The target was a GntR family bacterial regulatory protein from Bacillota.

Target sequence: MAEHFSGSEKVPFSKILYNFILQKDYKSGDKLPTERELSEHFGVGRSSVREALSGLKALGIIEVRQGSGCYVKEINLASLLLPIQGQLYNKRILVEEIMETRVAIELEIIRLAVKRATPIMLDKIESYLTSVEQDSAQHFAFEQLLAEMAGNRILIMMQSLVHELWRDITSKGWRRRSMEISHQEHLDIFRSIKNRDLPSALTKMENHLLWGVKYFDEMNDPTQS

Starting binder: DSRRRLRRLIAAFLEAMLALLQDALDDFEANGDDDDDTRERFELAKDVVTDVLNRIERKVDRQ

Predicted structure:
Amino acid sequence: MAEHFSGSEKVPFSKILYNFILQKDYKSGDKLPTERELSEHFGVGRSSVREALSGLKALGIIEVRQGSGCYVKEINLASLLLPIQGQLYNKRILVEEIMETRVAIELEIIRLAVKRATPIMLDKIESYLTSVEQDSAQHFAFEQLLAEMAGNRILIMMQSLVHELWRDITSKGWRRRSMEISHQEHLDIFRSIKNRDLPSALTKMENHLLWGVKYFDEMNDPTQS
Amino acid sequence: DSRRRLRRLIAAFLEAMLALLQDALDDFEANGDDDDDTRERFELAKDVVTDVLNRIERKVDRQ
């Protein structure tokens, strides 16, 4: 879209610039034209271009690499919810809906992972599970490795969003639970996947996730002291 | 059948995100907070989610 932008029009320049990125088929990692080049292309002031780029950066659509320019980023669904992040985190009903959604996503990831498993990917996951103490800063690492094996980029984006929402809600309670039990549950799920025992893998993952919900409720039950 | 189940899950998730963003925008406007930057961010976020949803539909059609 190579039209002049007028400040009196209803279409914000940030939307025009986003559509330009789509029309030119920019991919994650691609460098955008400079502010000067965008200003010349659209016939708008450089301050308008900077403001629009700031809006795209705030949503995680682009990143600025200092001294190099602006680059297109992979879409991060959690970044798109930043404007409403506070409303999402304060509702107890939403917590249950987030977990139900997480269960659905993680189970679908397991279905694809069992179907697409390769020896190399299974060895990578096994090495993670057998060679390292669980690090609280790497919460969801096992689930993320399963998602990589499943190989559906949309499911990976959905998983990432739900993980971020869940982590913020449950961060205090999660760290005080038995890491040994959680580690054993991960091992049991992995063994079922390695043996291509899909029914067992699905059941074990669901039980693993629902245990986390029960524990969260106990931490936040006002009748407990 | 498994491809249909996966497509329905992804579409339902993205449609729920659009509804959440729309509900937040409606609440924002109803509360009289007329910040153009915030409105633009809500609308742009909705456009991005819609684009992801449309790409899913195009991939299904190609297969």

None of these binders was made or assayed, so every structure and binding effect below is a prediction.

The first variant was Ser2Asn/Asp47Pro. The binder's Ser2, in helix 1, had no consistent partner, while its Asp47, in helix 2, formed a salt bridge with target Lys15. The predicted effect was negative, and the starting binder remained the working design. The variant could not be placed reliably on the target. Proline removes the charge and tends to break helices, a plausible cause, although neither mutation was tried alone.

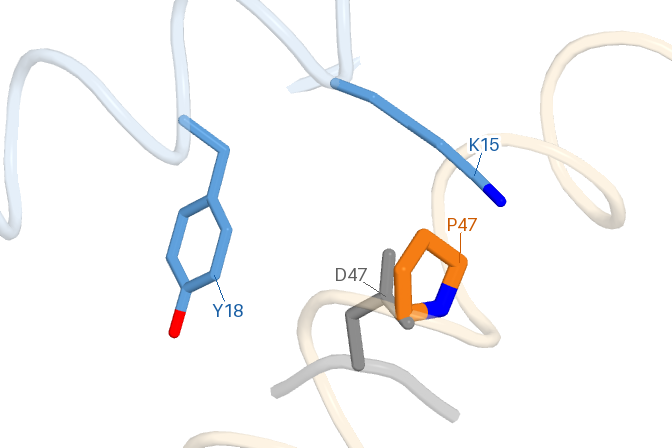
Asp47Pro laid onto the earlier pose near target Lys15 and Tyr18, with the old side chain gray, the new one orange and target residues blue. Each close-up shows one of several predicted models, with close polar atoms joined by dashes; the description keeps to bonds found in a majority of the models.

In Leu6Phe/Ala24Leu/Glu43Gln/Val49Ala, Leu6 had rested against target Glu108 and Leu155, and Ala24 against target Ile84. Val49 had grazed target Leu80, and Glu43 had no regular contact. The predicted effect was again negative, so the set was dropped. No dependable binding mode emerged. The larger side chains at 6 and 24 may have crowded the interface.

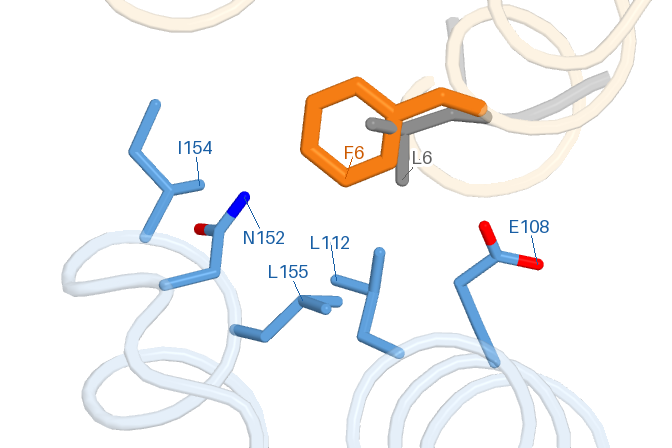
Leu6Phe near target Glu108, Ile154 and Leu155.

Asp37Arg reversed a helix 2 charge that had sat close to the similarly charged target Glu51. Its predicted effect was positive, and it entered the working design. Arg37 formed a salt bridge with that glutamate, so the gain probably came from turning repulsion into attraction.

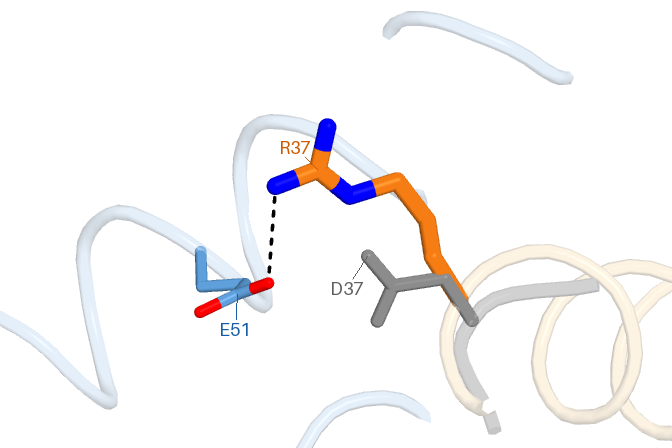
Asp37Arg beside target Glu51.

One turn along, Arg41Leu replaced an arginine that lay against target Ala58. The predicted effect was neutral, and Arg41 stayed. Leucine touched target Gly55 and Leu59, while binder Arg37 traded its salt bridge for a hydrogen bond to target Ser54. These changes may have cancelled out.

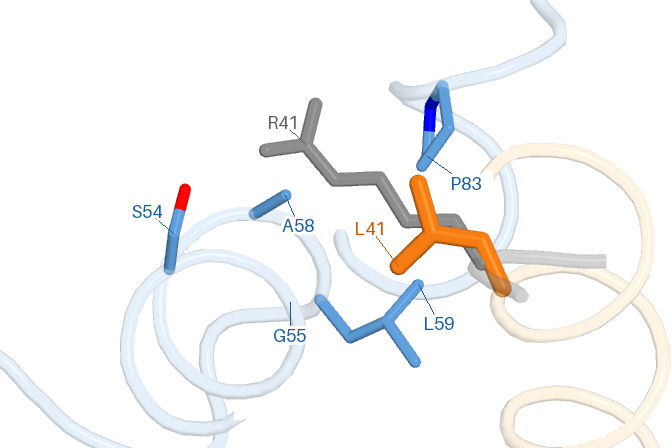
Arg41Leu among target Ser54, Gly55, Ala58 and Leu59.

Phe13Trp enlarged a helix 1 ring surrounded by target Thr101, Ile105, Met158, Leu161 and Val162. It had a negative predicted effect and was discarded. The binder's placement became uncertain, suggesting that this largely hydrophobic pocket could not accommodate the bulkier indole.

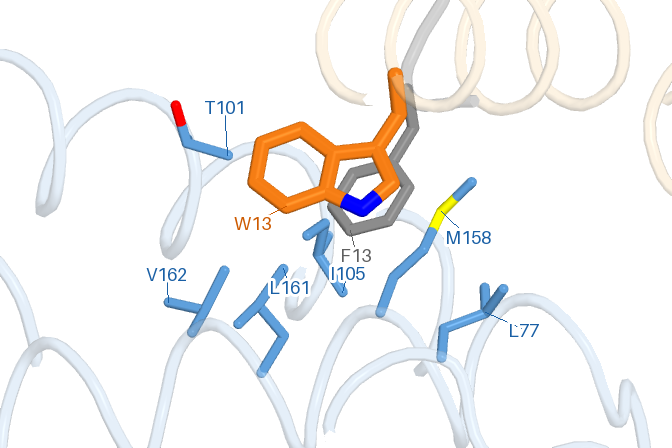
Phe13Trp among target Thr101, Ile105, Met158, Leu161 and Val162.

Next came Leu20Met/Glu40Asp, at positions that had touched target Leu88 and Pro12, respectively. The predicted effect was positive, and both mutations were kept. Met20 now met target Leu81, Asp40 stayed against the proline, and binder Arg5 gained packing with target Glu108. Flexible methionine may fit this leucine-rich surface better, but its contribution was not isolated.

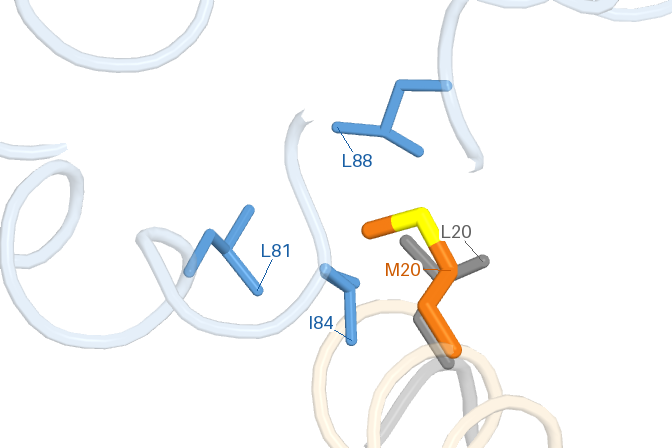
Leu20Met near target Leu81, Ile84 and Leu88.

Leu6Ile/Phe13Val/Asp51His/Val52Glu altered both helices. Leu6 had contacted target Leu155, Phe13 had occupied its pocket, Asp51 had brushed target Tyr18 and Leu22, and Val52 had no lasting partner. With a positive predicted effect, this variant became the working design. Ile6 retained the Leu155 contact, while Val13 reached only target Met158. His51 settled on target Leu22, and Glu52 on target Ile75 and Leu77. Elsewhere, binder Ser2 gained a hydrogen bond to target Glu108, and helix 1 gained packing at positions 9 and 20 while losing some at 5 and 10. The large ring was dispensable in this combination, perhaps because the helices could settle differently without it.

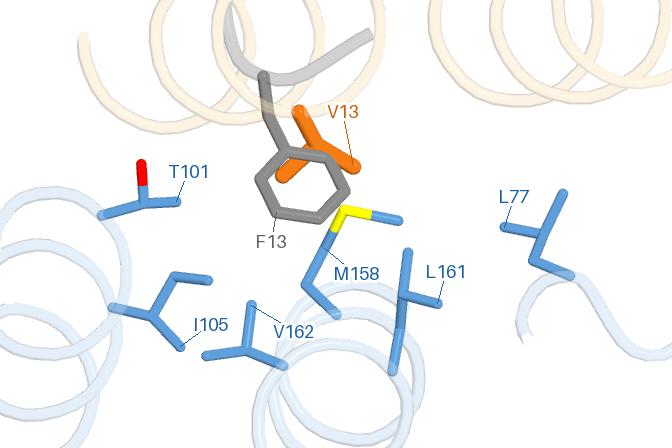
Phe13Val among target Thr101, Ile105, Met158 and Leu161.

In Leu9Ile/Phe42Val, the leucine had lain on target Ala104 and Ile105, and the phenylalanine on target Pro83 and Ile84. The pair's predicted effect was positive, and both were carried forward. Ile9 added target Glu108 to its partners, whereas Val42 only skimmed the old ones. Binder Ile10, Leu21 and Ala45 picked up target Ile154, Ile84 and Leu80, respectively, suggesting a closer fit across both helices.

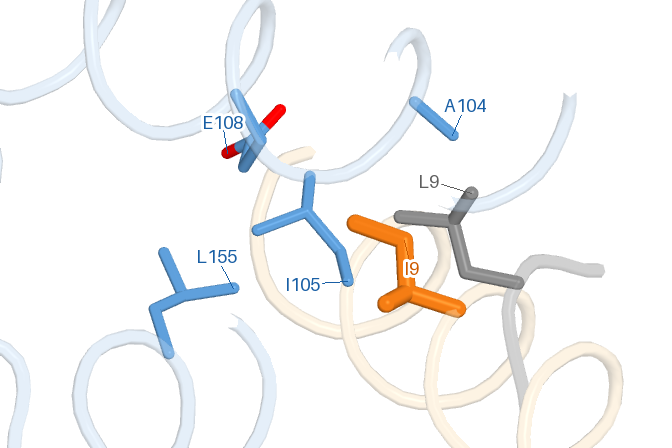
Leu9Ile near target Ala104, Ile105 and Glu108.

Arg62Ala removed a charge near the binder's C terminus that had no stable target contact. The predicted effect was neutral, and arginine was retained. Alanine found no partner either, which probably explains the indifference.

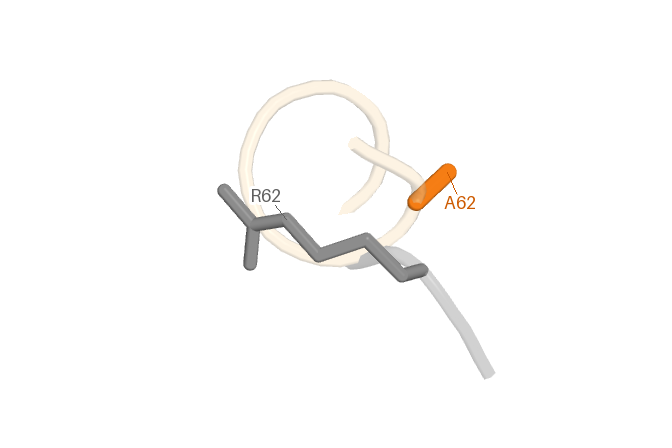
Arg62Ala, with no target residue near enough to draw.

Asp40Ser/Asp47Ile/Val48Phe/Glu52Gln reworked helix 2. Asp40 had touched target Pro12, Asp47 had paired with target Lys15, and Glu52 by now only grazed target Ile75. Val48 had nestled among target Tyr18, Ile61, Ile75 and Leu80. The predicted effect was negative, leaving the working design unchanged. Phe48 and Gln52 found no new partners, and Ser40 merely brushed target Ser14. Ile47 lay against target Lys15 and Tyr18, but the lysine lost its salt bridges to binder positions 43 and 47. Leaving that charge unpaired was a likely cost.

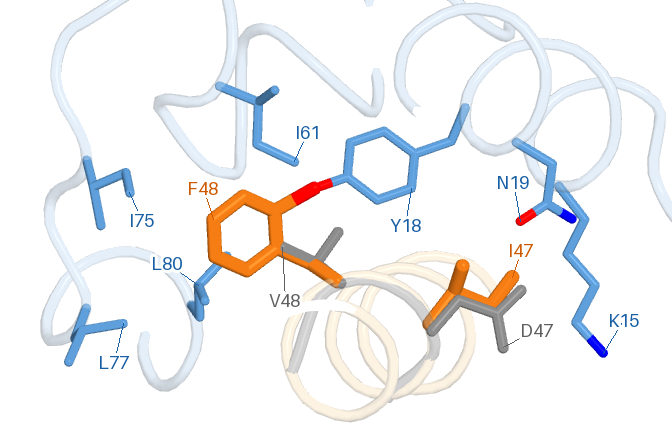
Val48Phe and Asp47Ile near target Lys15, Tyr18, Ile75 and Leu80.

Val42Phe restored the original ring where valine had lightly touched target Pro83 and Ile84. Its predicted effect was neutral, so valine stayed. Phe42 packed against target Ile84, but binder Leu21 and Ala45 lost their recently gained contacts, an apparently even trade. This points to Leu9Ile as the useful half of the earlier pair.

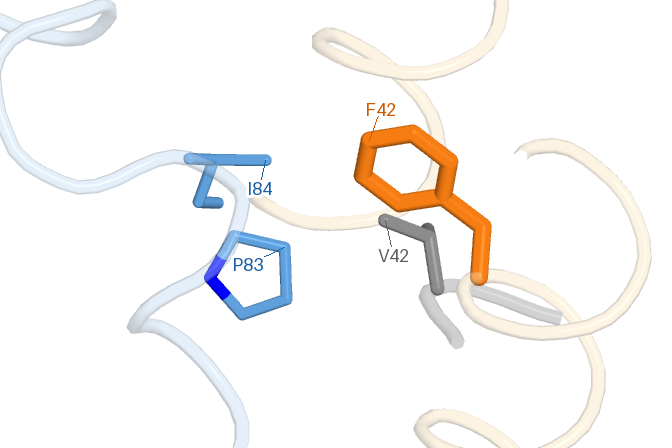
Val42Phe beside target Pro83 and Ile84.

In Met17Ala/Asp40Ser/Glu43Asn/Val48Leu, Met17 had reached target Leu77, Leu80 and Leu81. Asp40 had touched target Pro12, Glu43 had bridged to target Lys15, and Val48 had sat in its hydrophobic patch. Together they had a negative predicted effect, and none was kept. Ala17 barely reached target Leu165, Ser40 and Asn43 lacked steady partners, and Leu48 lost target Ile75. New contacts from binder positions 12, 13 and 23 apparently could not compensate. Removing methionine from the leucine cluster probably contributed.

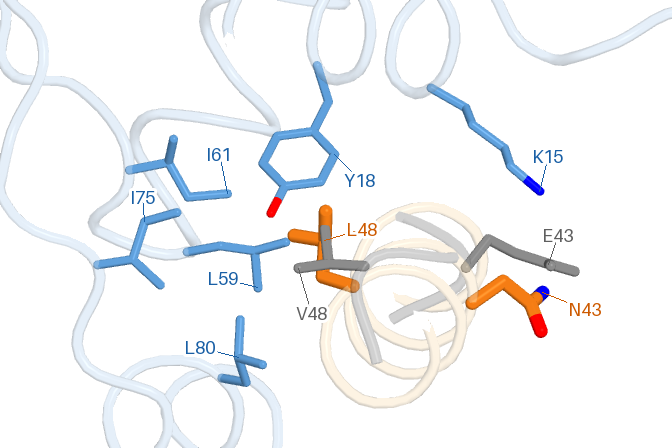
Val48Leu and Glu43Asn near target Lys15, Tyr18, Ile61 and Leu80.

Ile6Leu/Ile9Leu/Val42Phe/Glu52Ile followed. Ile6 had contacted target Leu155, and Ile9 target Ala104, Ile105 and Glu108, while Val42 and Glu52 made only their glancing contacts. The predicted effect was negative, and the variant was set aside. Leu6 kept its partner, Leu9 exchanged target Glu108 for Met158, Phe42 covered target Pro83 and Ile84, and Ile52 remained peripheral. Binder Ser2 lost its hydrogen bond, and Met20 and Leu21 lost some packing. This fits a preference for beta-branched isoleucine at position 9, without proving it.

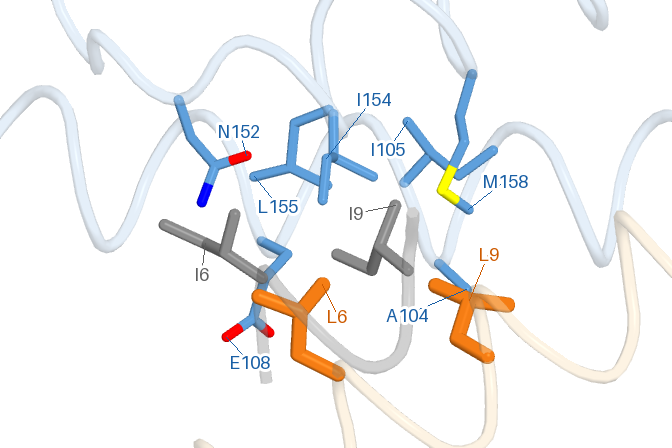
Ile9Leu and Ile6Leu near target Ala104, Ile105, Glu108 and Leu155.

In Asp23Met/Leu44Phe, the aspartate had skimmed target Lys91 and Leu94, and the leucine had been enclosed by target Ser14, Lys15, Tyr18, Leu56, Leu59 and Ile61. The predicted effect was strongly negative, and both were rejected. Met23 lay along target Lys91, Ile93 and Leu94, but Phe44 lost target Ile61, and binder Asp40, Glu43 and Val48 each lost an interaction. The ring may have pushed helix 2 out of position, though losing an acid beside Lys91 could also have mattered.

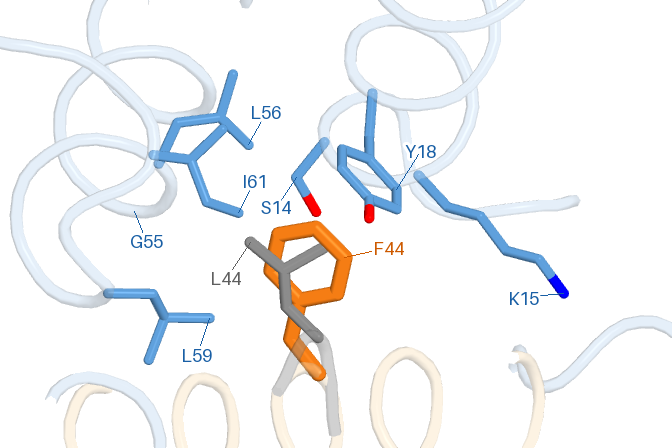
Leu44Phe among target Lys15, Tyr18, Leu56, Leu59 and Ile61.

Ala12Leu/Asp23Glu/Val42His/Glu43Gln changed Glu43, which had paired with target Lys15, and three lightly engaged residues: Ala12 by target Thr101, Asp23 by target Lys91 and Leu94, and Val42 by target Pro83 and Ile84. The predicted effect was positive, and all four joined the working design. Leu12 now packed against Thr101 and His42 against Ile84. Glu23 lay along target Leu88 and Leu94 and formed a salt bridge with Lys91. Gln43 disengaged, and binder Leu44 and Ala45 shed some contacts, while Val13, Met20 and Ala24 gained others. The longer side chains probably closed gaps, outweighing those losses.

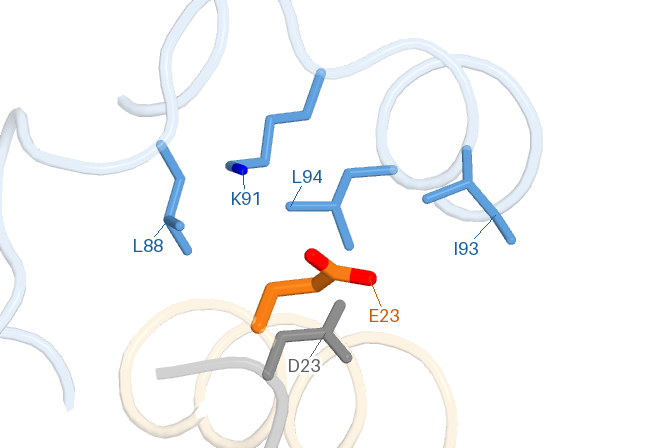
Asp23Glu near target Leu88, Lys91 and Leu94.

This last variant was the best overall, predicted to be far better than the starting binder.

Final binder: DSRRRIRRIIALVLEAMLAMLQEALDDFEANGDDDDRTRDRHQLAKDVVTHELNRIERKVDRQ

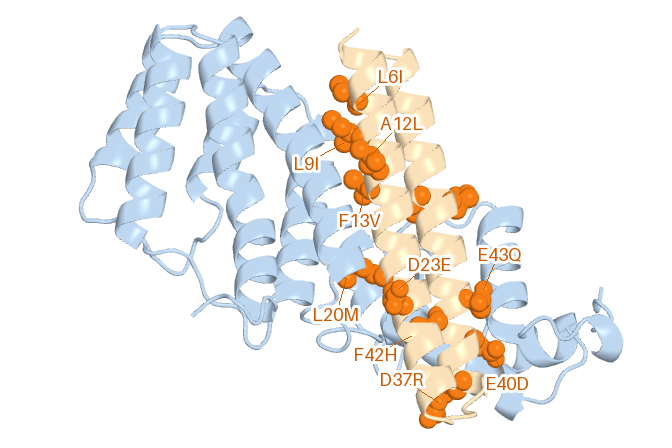
The final complex, with the target pale blue, the binder pale orange and side chains that differ from the start as orange spheres.

Overall, the predictions favored two helices presenting medium-sized hydrophobic side chains. On helix 1, Ile6, Ile9, Ile10, Leu12 and Val13 covered the surface around target Thr101, Ile105, Leu155 and Met158, while flexible Met17 and Met20 reached the leucines around target Leu81. On helix 2, Leu44 and Val48 fitted beside target Tyr18. Complementary charges bordered these patches: binder Arg5 with target Glu108, Glu23 and Asp27 with target Lys91, and Asp47 with target Lys15. Arginine was preferred over aspartate at 37, although its salt bridge was absent from the final model. Binder positions 41, 42 and 62 tolerated the substitutions tried. The predictions argued against tryptophan at 13 and, less certainly because these came with other mutations, against aromatic rings at 44 or 48, alanine at 17, and proline or isoleucine in place of the acid at 47.